# Side-chain swaps in a minibinder against MoaE

The target was molybdenum cofactor biosynthesis protein MoaE from Nocardiaceae.

Target sequence: MGEVDTVLHSDEKTNGSESRAADVRVAVTSDELSVEAAIEWATLPRCGALVTFTGVVREYSKDIAGLRADGVVAIDYQSYESAARGRLLEIAEVAQRRWPGIGRIALLHRIGSVAVGEASVLVCVSSGHRVDAFLAAQFCIDVLKACVPVWKLEQRAAAQSWVESGVQIETVEQAASQWSPLTCGVAS

Starting binder sequence: GEIKVEWGDNEMTLKIKDKRGDALFLEGIAKINGQDLRVLALADEQAKVKWAEFKDKDDKEVVVPQ

Modelled complex:
């Protein structure tokens, strides 16, 4: 079970506002990510839909020109943890405002060395109905990839190298304002 | 210690807060376009900055082009 953090809102004053803070979990952790735990936590009696996305480390990578490089055995993810966690929380809060029907959101990113086949990122969204769950989950992963400061050091048997994206990392506000379900993350 | 790094047309002197493998975790204050900004940065082993975040005194993020 990975580390999970619940964030309190500083201006919470009513019973209704307290429930929204308890409905978000964000984490940046070296621990293995658990899809099962996220599903269990996000499952609510009022929510008939639940969507998960898992980003998994592949044995190859591609640069922005599309050139394939094989031989990846692991990716070492590095991040300023406090900045990354803050942006994950901001993304979840924007999603809650855009889709009021969301029940719960979990946004988890792993740091450290993650082997091929292991999950580096997990998104889990529950909602009353499936359209909100799919849209919010896609929104969260798309915006996460555009603005959460996580660097990848690709590890191969005899070498390692930083992944160059060519795209400047955006603020959450910038990425969210430009997002639509038709922006399929081509550069990612 | 402190090291000198570049971001766009800006030169910054930042403290090495931590090292994890080949990554340097940097922080400090830099004057950018006449404004003091709080900086967090991640650099490789050659001190090339891969990411930086700039905030003003009100903790508001400021975009500084790379």
């Amino acid at each position: 079970m990975g580390e999970v953090d619940t964030v309190l809102h500083s201006d919470e004053k009513t019973n209704g506002s307290e429930s929204r803070a308890a409905d978000v979990r964000v984490a940046v952790t070296s621990d293995e990510l658990s899809v099962e735990a996220a599903i269990e936590w996000a499952t609510l009696p009022r929510c008939g839909a639940l969507v998960t996305f898992t980003g998994v480390v592949r044995e190859y990578s591609k640069d922005i020109a599309g050139l394939r490089a094989d031989g990846v055995v692991a990716i070492d993810y590095q991040s300023y943890e406090s900045a990354a966690r803050g942006r994950l929380l901001e993304i979840a809060e924007v999603a809650q405002r855009r889709w009021p029907g969301i029940g719960r959101i979990a946004l988890l990113h792993r740091i450290g060395s993650v082997a091929v086949g292991e999950a580096s990122v997990l998104v889990c969204v529950s909602s009353g109905h499936r359209v909100d769950a799919f849209l919010a989950a896609q929104f969260c992963i798309d915006v996460l990839k555009a603005c959460v400061p996580v660097w990848k050091l690709e590890q191969r048997a005899a070498a390692q190298s930083w992944v160059e994206s060519g795209v400047q990392i955006e603020t959450v506000e910038q990425a969210a304002s430009q997002w639509s379900p038709l922006t399929c993350g081509v550069a990612s | 210690g402190e090291i000198k790094v570049e971001w766009g047309d800006n030169e910054m002197t930042l403290k090495i807060k931590d090292k994890r493998g080949d990554a340097l975790f940097l922080e400090g204050i830099a004057k950018i376009n006449g404004q003091d900004l709080r900086v967090l940065a991640l650099a490789d082993e050659q001190a090339k900055v891969k990411w930086a975040e700039f905030k003003d005194k009100d903790d508001k993020e400021v975009v500084v082009p790379q």

All structures and binding changes were predicted computationally, not measured in the lab.

## Trial 1: K50M/P65T

Binder K50 lay against target W151 and W162 and formed a salt bridge with E164, while binder P65 grazed target Q168. Our model estimated that K50M/P65T greatly diminished binding. The variant could not be placed reliably and was dropped. Losing the lysine's charge may have mattered, but neither swap was tested alone.

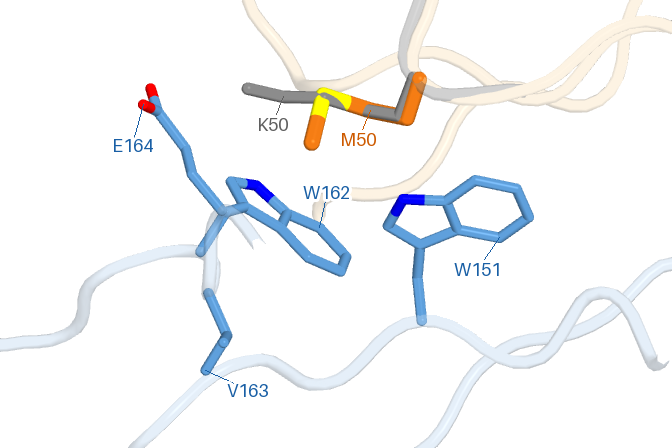
K50M near target W151, W162 and E164, with the old side chain gray, the new one orange and target residues blue. Here and below, any dashes link polar atoms that lie close in one sampled model; the discussion ignores those that don't recur across predictions.

## Trial 2: G21K/L42M

Binder loop residue G21 had no stable contact, and L42, in strand 4, touched target Q78 and W151. G21K/L42M yielded a tighter predicted binder, which became the working design. K21 formed a salt bridge with target D76, while M42 kept only W151. The new charge pair may have outweighed contacts lost with target Q160 and W162.

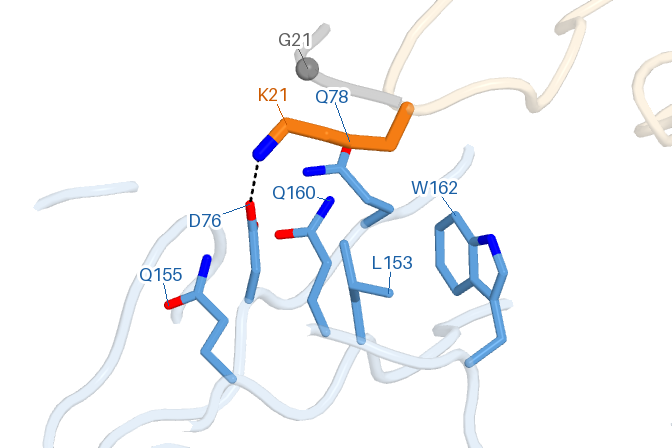
G21K near target D76, Q78, L153 and W162.

## Trial 3: F25P/W51F

Binder F25, in strand 3, rested on target S79 and Y80; W51, in strand 5, contacted target Y80, A83, P149, W151 and I169. With F25P/W51F, predicted binding deteriorated sharply relative to the working design. No dependable complex emerged. Proline lacks a backbone NH and may have distorted strand 3, although its effect was not isolated.

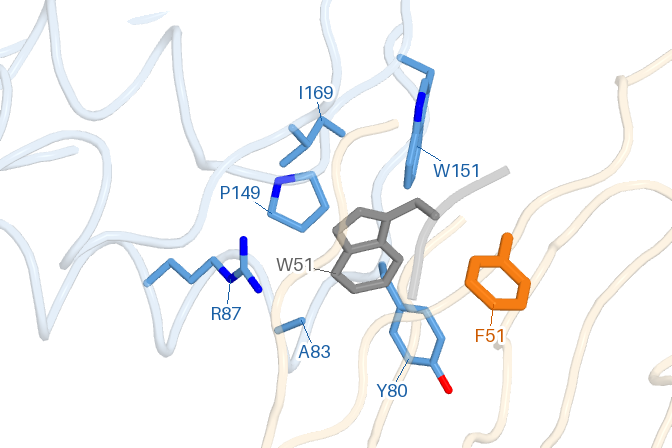
W51F, overlaid on the working design's pose, near target Y80, P149 and W151.

## Trial 4: L40Q

Binder L40, in strand 4, packed against target Y80. The model estimated that L40Q diminished binding. Q40 retained that contact and hydrogen-bonded to target S82, but binder K21 lost its salt bridge. The hydrogen bond probably did not repay the cost of placing a polar amide at a hydrophobic contact.

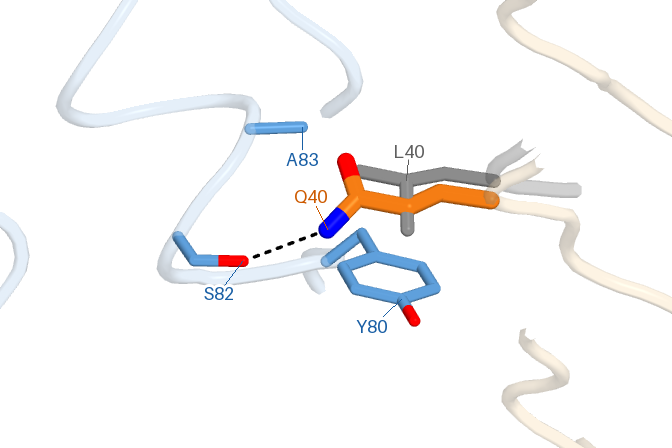
L40Q near target Y80, S82 and A83.

## Trial 5: F25N/W51F

Binder F25 and W51 both met target Y80, with W51 also reaching the patch around target P149. F25N/W51F yielded a looser predicted binder. N25 kept target Y80 but lost S79, while F51 lost target Y80 and W151 and gained R87. Reduced aromatic packing around Y80 was a plausible cause, attributable to either swap or both.

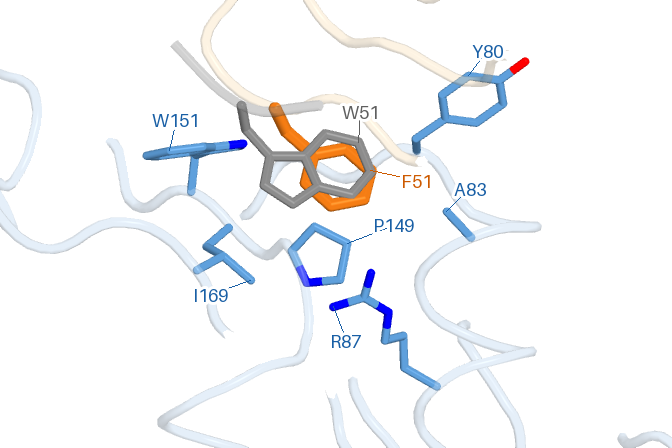
W51F near target Y80, A83, R87 and I169.

## Trial 6: R20A/E27A

Binder R20, in strand 2, formed a salt bridge with target E81, and E27 lightly brushed target Y80. After R20A/E27A, modelled binding deteriorated severely, leaving no credible bound arrangement. Trimming two long, charged strand residues might have affected the binder's own sheet, but the contacts did not establish a cause.

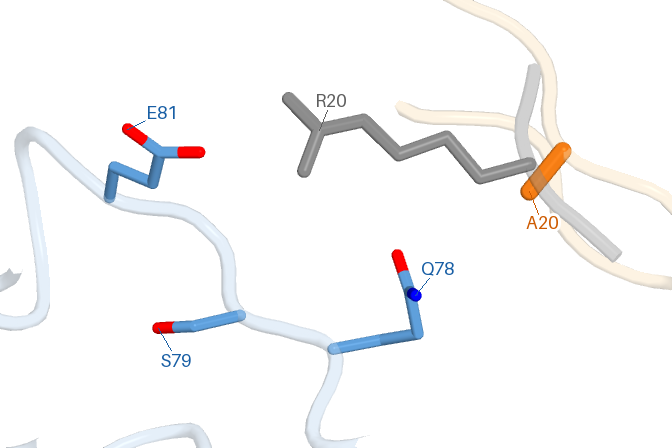
R20A, overlaid on the working design's pose, near target Q78, S79 and E81.

## Trial 7: R20Q/F25M

Binder R20 paired with target E81, and F25 covered target S79 and Y80. Our model estimated that R20Q/F25M left binding about the same, and the working design was retained. Q20 hardly reached E81, while M25 still lay against Y80. This suggested that the salt bridge was dispensable and that a flexible hydrophobic chain could stand in for the ring.

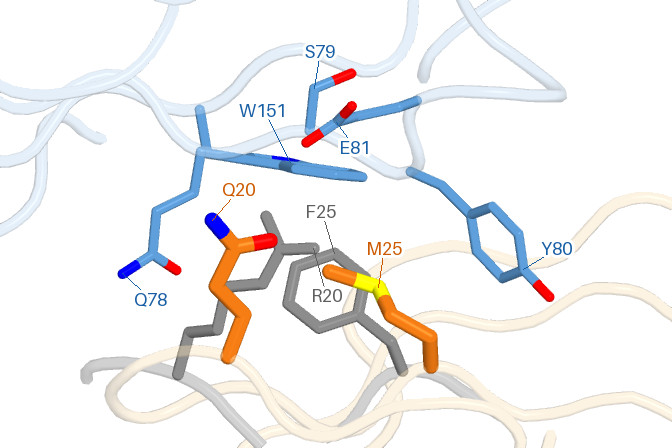
R20Q/F25M near target S79, Y80 and E81.

## Trial 8: K21F/W51M

Binder K21 paired with target D76, and W51 spanned the patch around target P149 and W151. K21F/W51M yielded a far looser predicted binder whose position on the target was uncertain. Removing a charge pair and a broad aromatic surface together probably weakened two separate anchors.

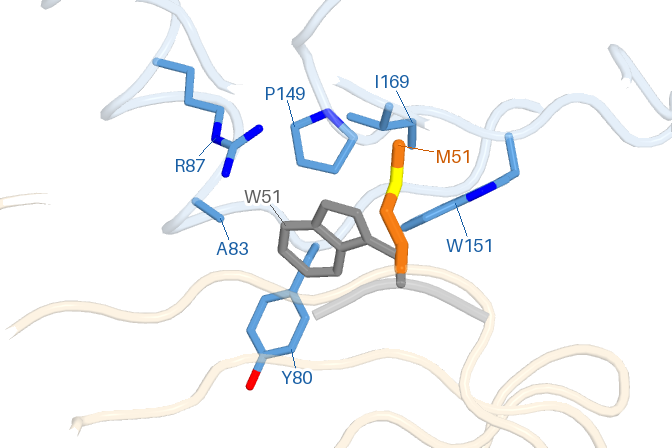
W51M, overlaid on the working design's pose, near target Y80, P149 and W151.

## Trial 9: A41W

Binder A41, in strand 4, made only marginal contact with target Y80. With A41W, expected binding deteriorated greatly, and no reliable pose was found. Because its two neighbours faced the target, position 41 probably pointed the other way, where tryptophan could have crowded the binder's fold.

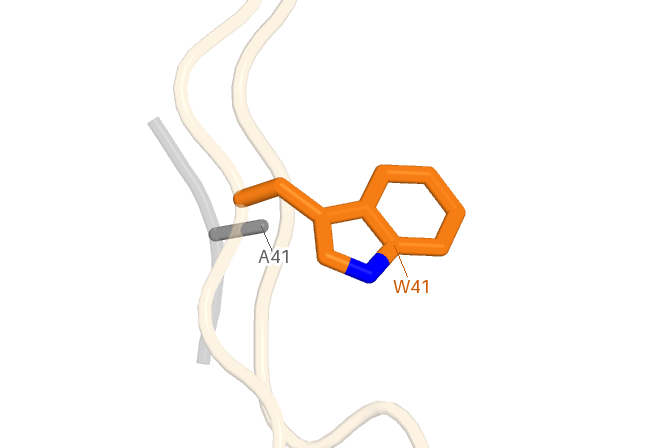
A41W, with no target residue close enough to be drawn.

## Trial 10: A23L/M42V

Binder A23, in strand 3, scarcely reached target W162, and M42 touched target W151. The model estimated that A23L/M42V boosted binding substantially, and both swaps entered the working design. L23 packed against target Q78 and W162, and V42 against target Y80 and W151. Binder R20 traded its salt bridge for hydrogen bonds to target Q78 and the S79 backbone. Leucine plausibly filled space left by alanine, while β-branched valine suited the strand; their shares were not separated.

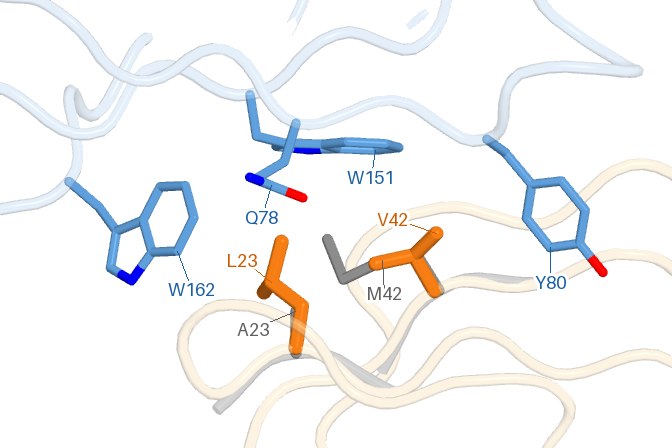
A23L/M42V near target Q78, Y80, W151 and W162.

## Trial 11: W51S

Binder W51 still contacted target Y80, A83, P149, W151 and I169. W51S yielded a much looser binder in the prediction. S51 kept only target W151, and binder L26 lost its backbone hydrogen bond to target Y80, although binder E27 gained a bond to that residue. Serine was apparently too small and polar to cover this hydrophobic patch.

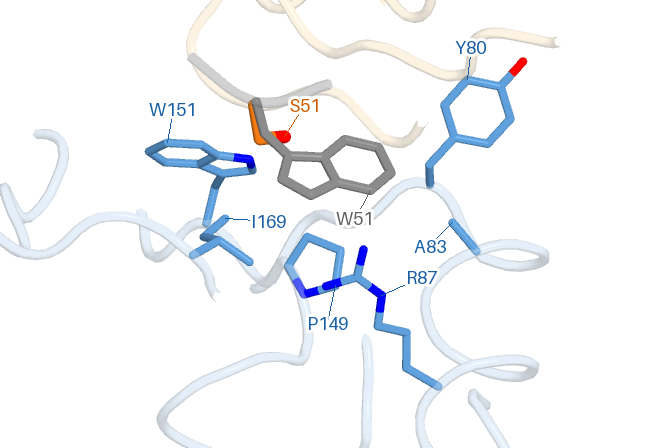
W51S near target Y80, P149, W151 and I169.

## Trial 12: W51F

Binder W51, on that same patch, was again swapped alone. With W51F, predicted binding improved, and the variant became the working design. F51 exchanged target Y80 for R87 and kept the other contacts. Binder L40 also gained target A83, and binder K50 gained target W151. The smaller ring probably preserved hydrophobic coverage while letting its neighbours settle closer. This cast suspicion on the position 25 swaps in trials 3 and 5, though their background differed.

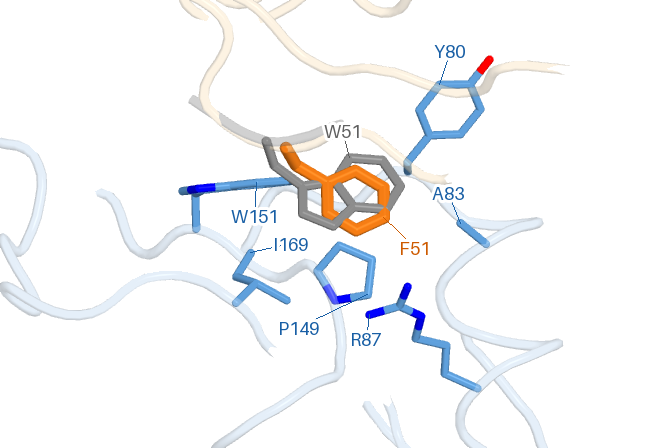
W51F near target A83, R87, P149 and W151.

## Trial 13: D22K/E27V

Binder loop residue D22 lay against target W162 and hydrogen-bonded to it, while E27 skimmed target Y80. Our model estimated that D22K/E27V strongly diminished binding. K22 made only glancing contact with W162, V27 had no lasting partner, and binder R20 lost its bond to target Q78 while regaining E81. Charge reversal beside binder R20 and K21 may have unsettled the loop, though E27V could also have contributed.

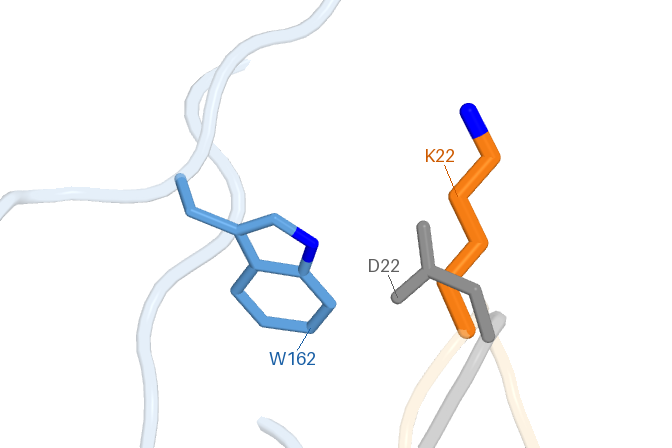
D22K near target W162.

## Trial 14: D22I/E53N

Binder D22 bonded to target W162, and E53, in strand 5, formed a salt bridge with target R87. D22I/E53N yielded a far looser modelled binder. I22 touched W162 without a hydrogen bond, and N53 hardly reached R87. Binder R20, K21 and L40 also lost contacts. Removing both carboxylates likely cost polar interactions that packing could not replace.

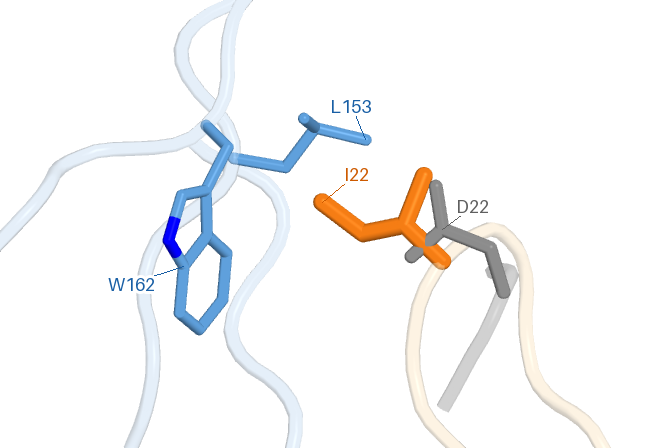
D22I near target L153 and W162.

## Trial 15: L40K/E53F

Binder L40 sat against target Y80 and A83, and E53 paired with target R87. With L40K/E53F, computed binding deteriorated steeply. K40 kept target Y80 and hydrogen-bonded to S82, while F53 rested on target A83 and R87. Binder F51 lost its contact with R87. Adding a positive charge and removing a negative one near this arginine was probably unfavorable.

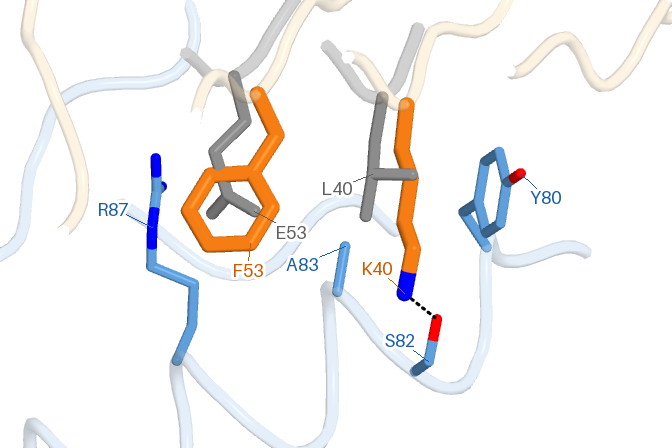
L40K/E53F near target Y80, S82, A83 and R87.

## Trial 16: A41V/K50Y

Binder A41 grazed target Y80, and K50 lay along target W151. The model estimated that A41V/K50Y greatly diminished binding. V41 and Y50 made much the same contacts as before, while binder L23 lost target Q78. These small changes did not explain so large a decline.

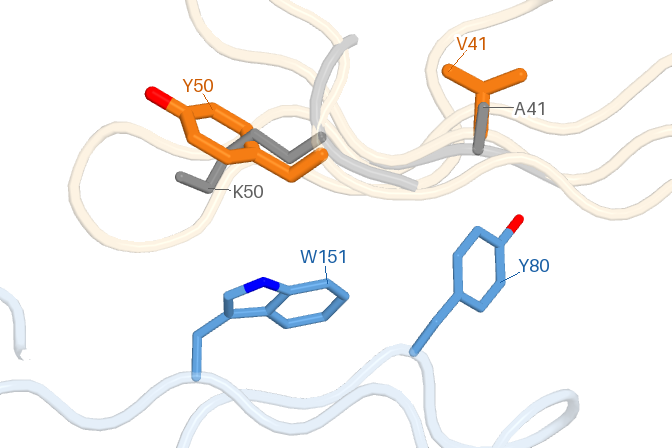
A41V/K50Y near target Y80 and W151.

## The final design and what the predictions favored

The best design came from trial 12 and carried G21K/A23L/L42V/W51F relative to the start. It was predicted to bind far better than the starting binder, with a confidently modelled interface.

Final binder sequence: GEIKVEWGDNEMTLKIKDKRKDLLFLEGIAKINGQDLRVLAVADEQAKVKFAEFKDKDDKEVVVPQ

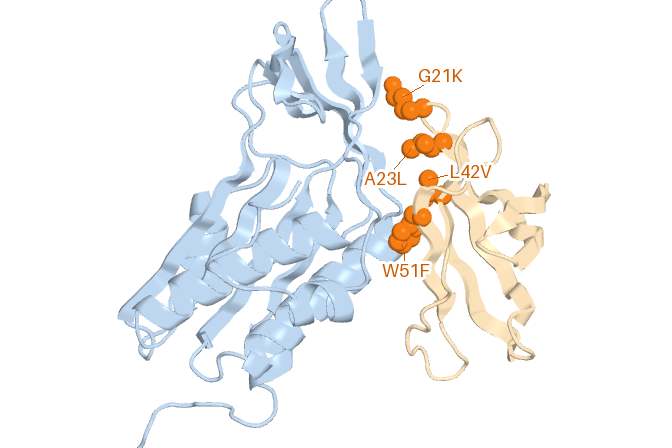
The final complex, with the target pale blue, the binder pale orange and side chains that differ from the start as orange spheres.

The predictions favored a hydrophobic sheet face against target Y80, W151 and W162. On the binder, this meant leucine at 23 and 40, valine at 42, and phenylalanine or perhaps methionine at 25, with the L26 backbone bonded to target Y80. Binder position 51 did best with an aromatic ring against target A83, P149 and I169, phenylalanine ranking above tryptophan.

Around that face, the favored design matched polar partners: binder K21 with target D76, binder D22 with target W162, binder R20 with target Q78 and S79, and binder E53 and E61 with target R87.

Single swaps argued against a polar residue at binder position 40, bulk at 41 and a small polar residue at 51. Paired swaps argued, less conclusively, against proline or asparagine at 25 and against replacing binder K21, D22, E27, K50 or E53.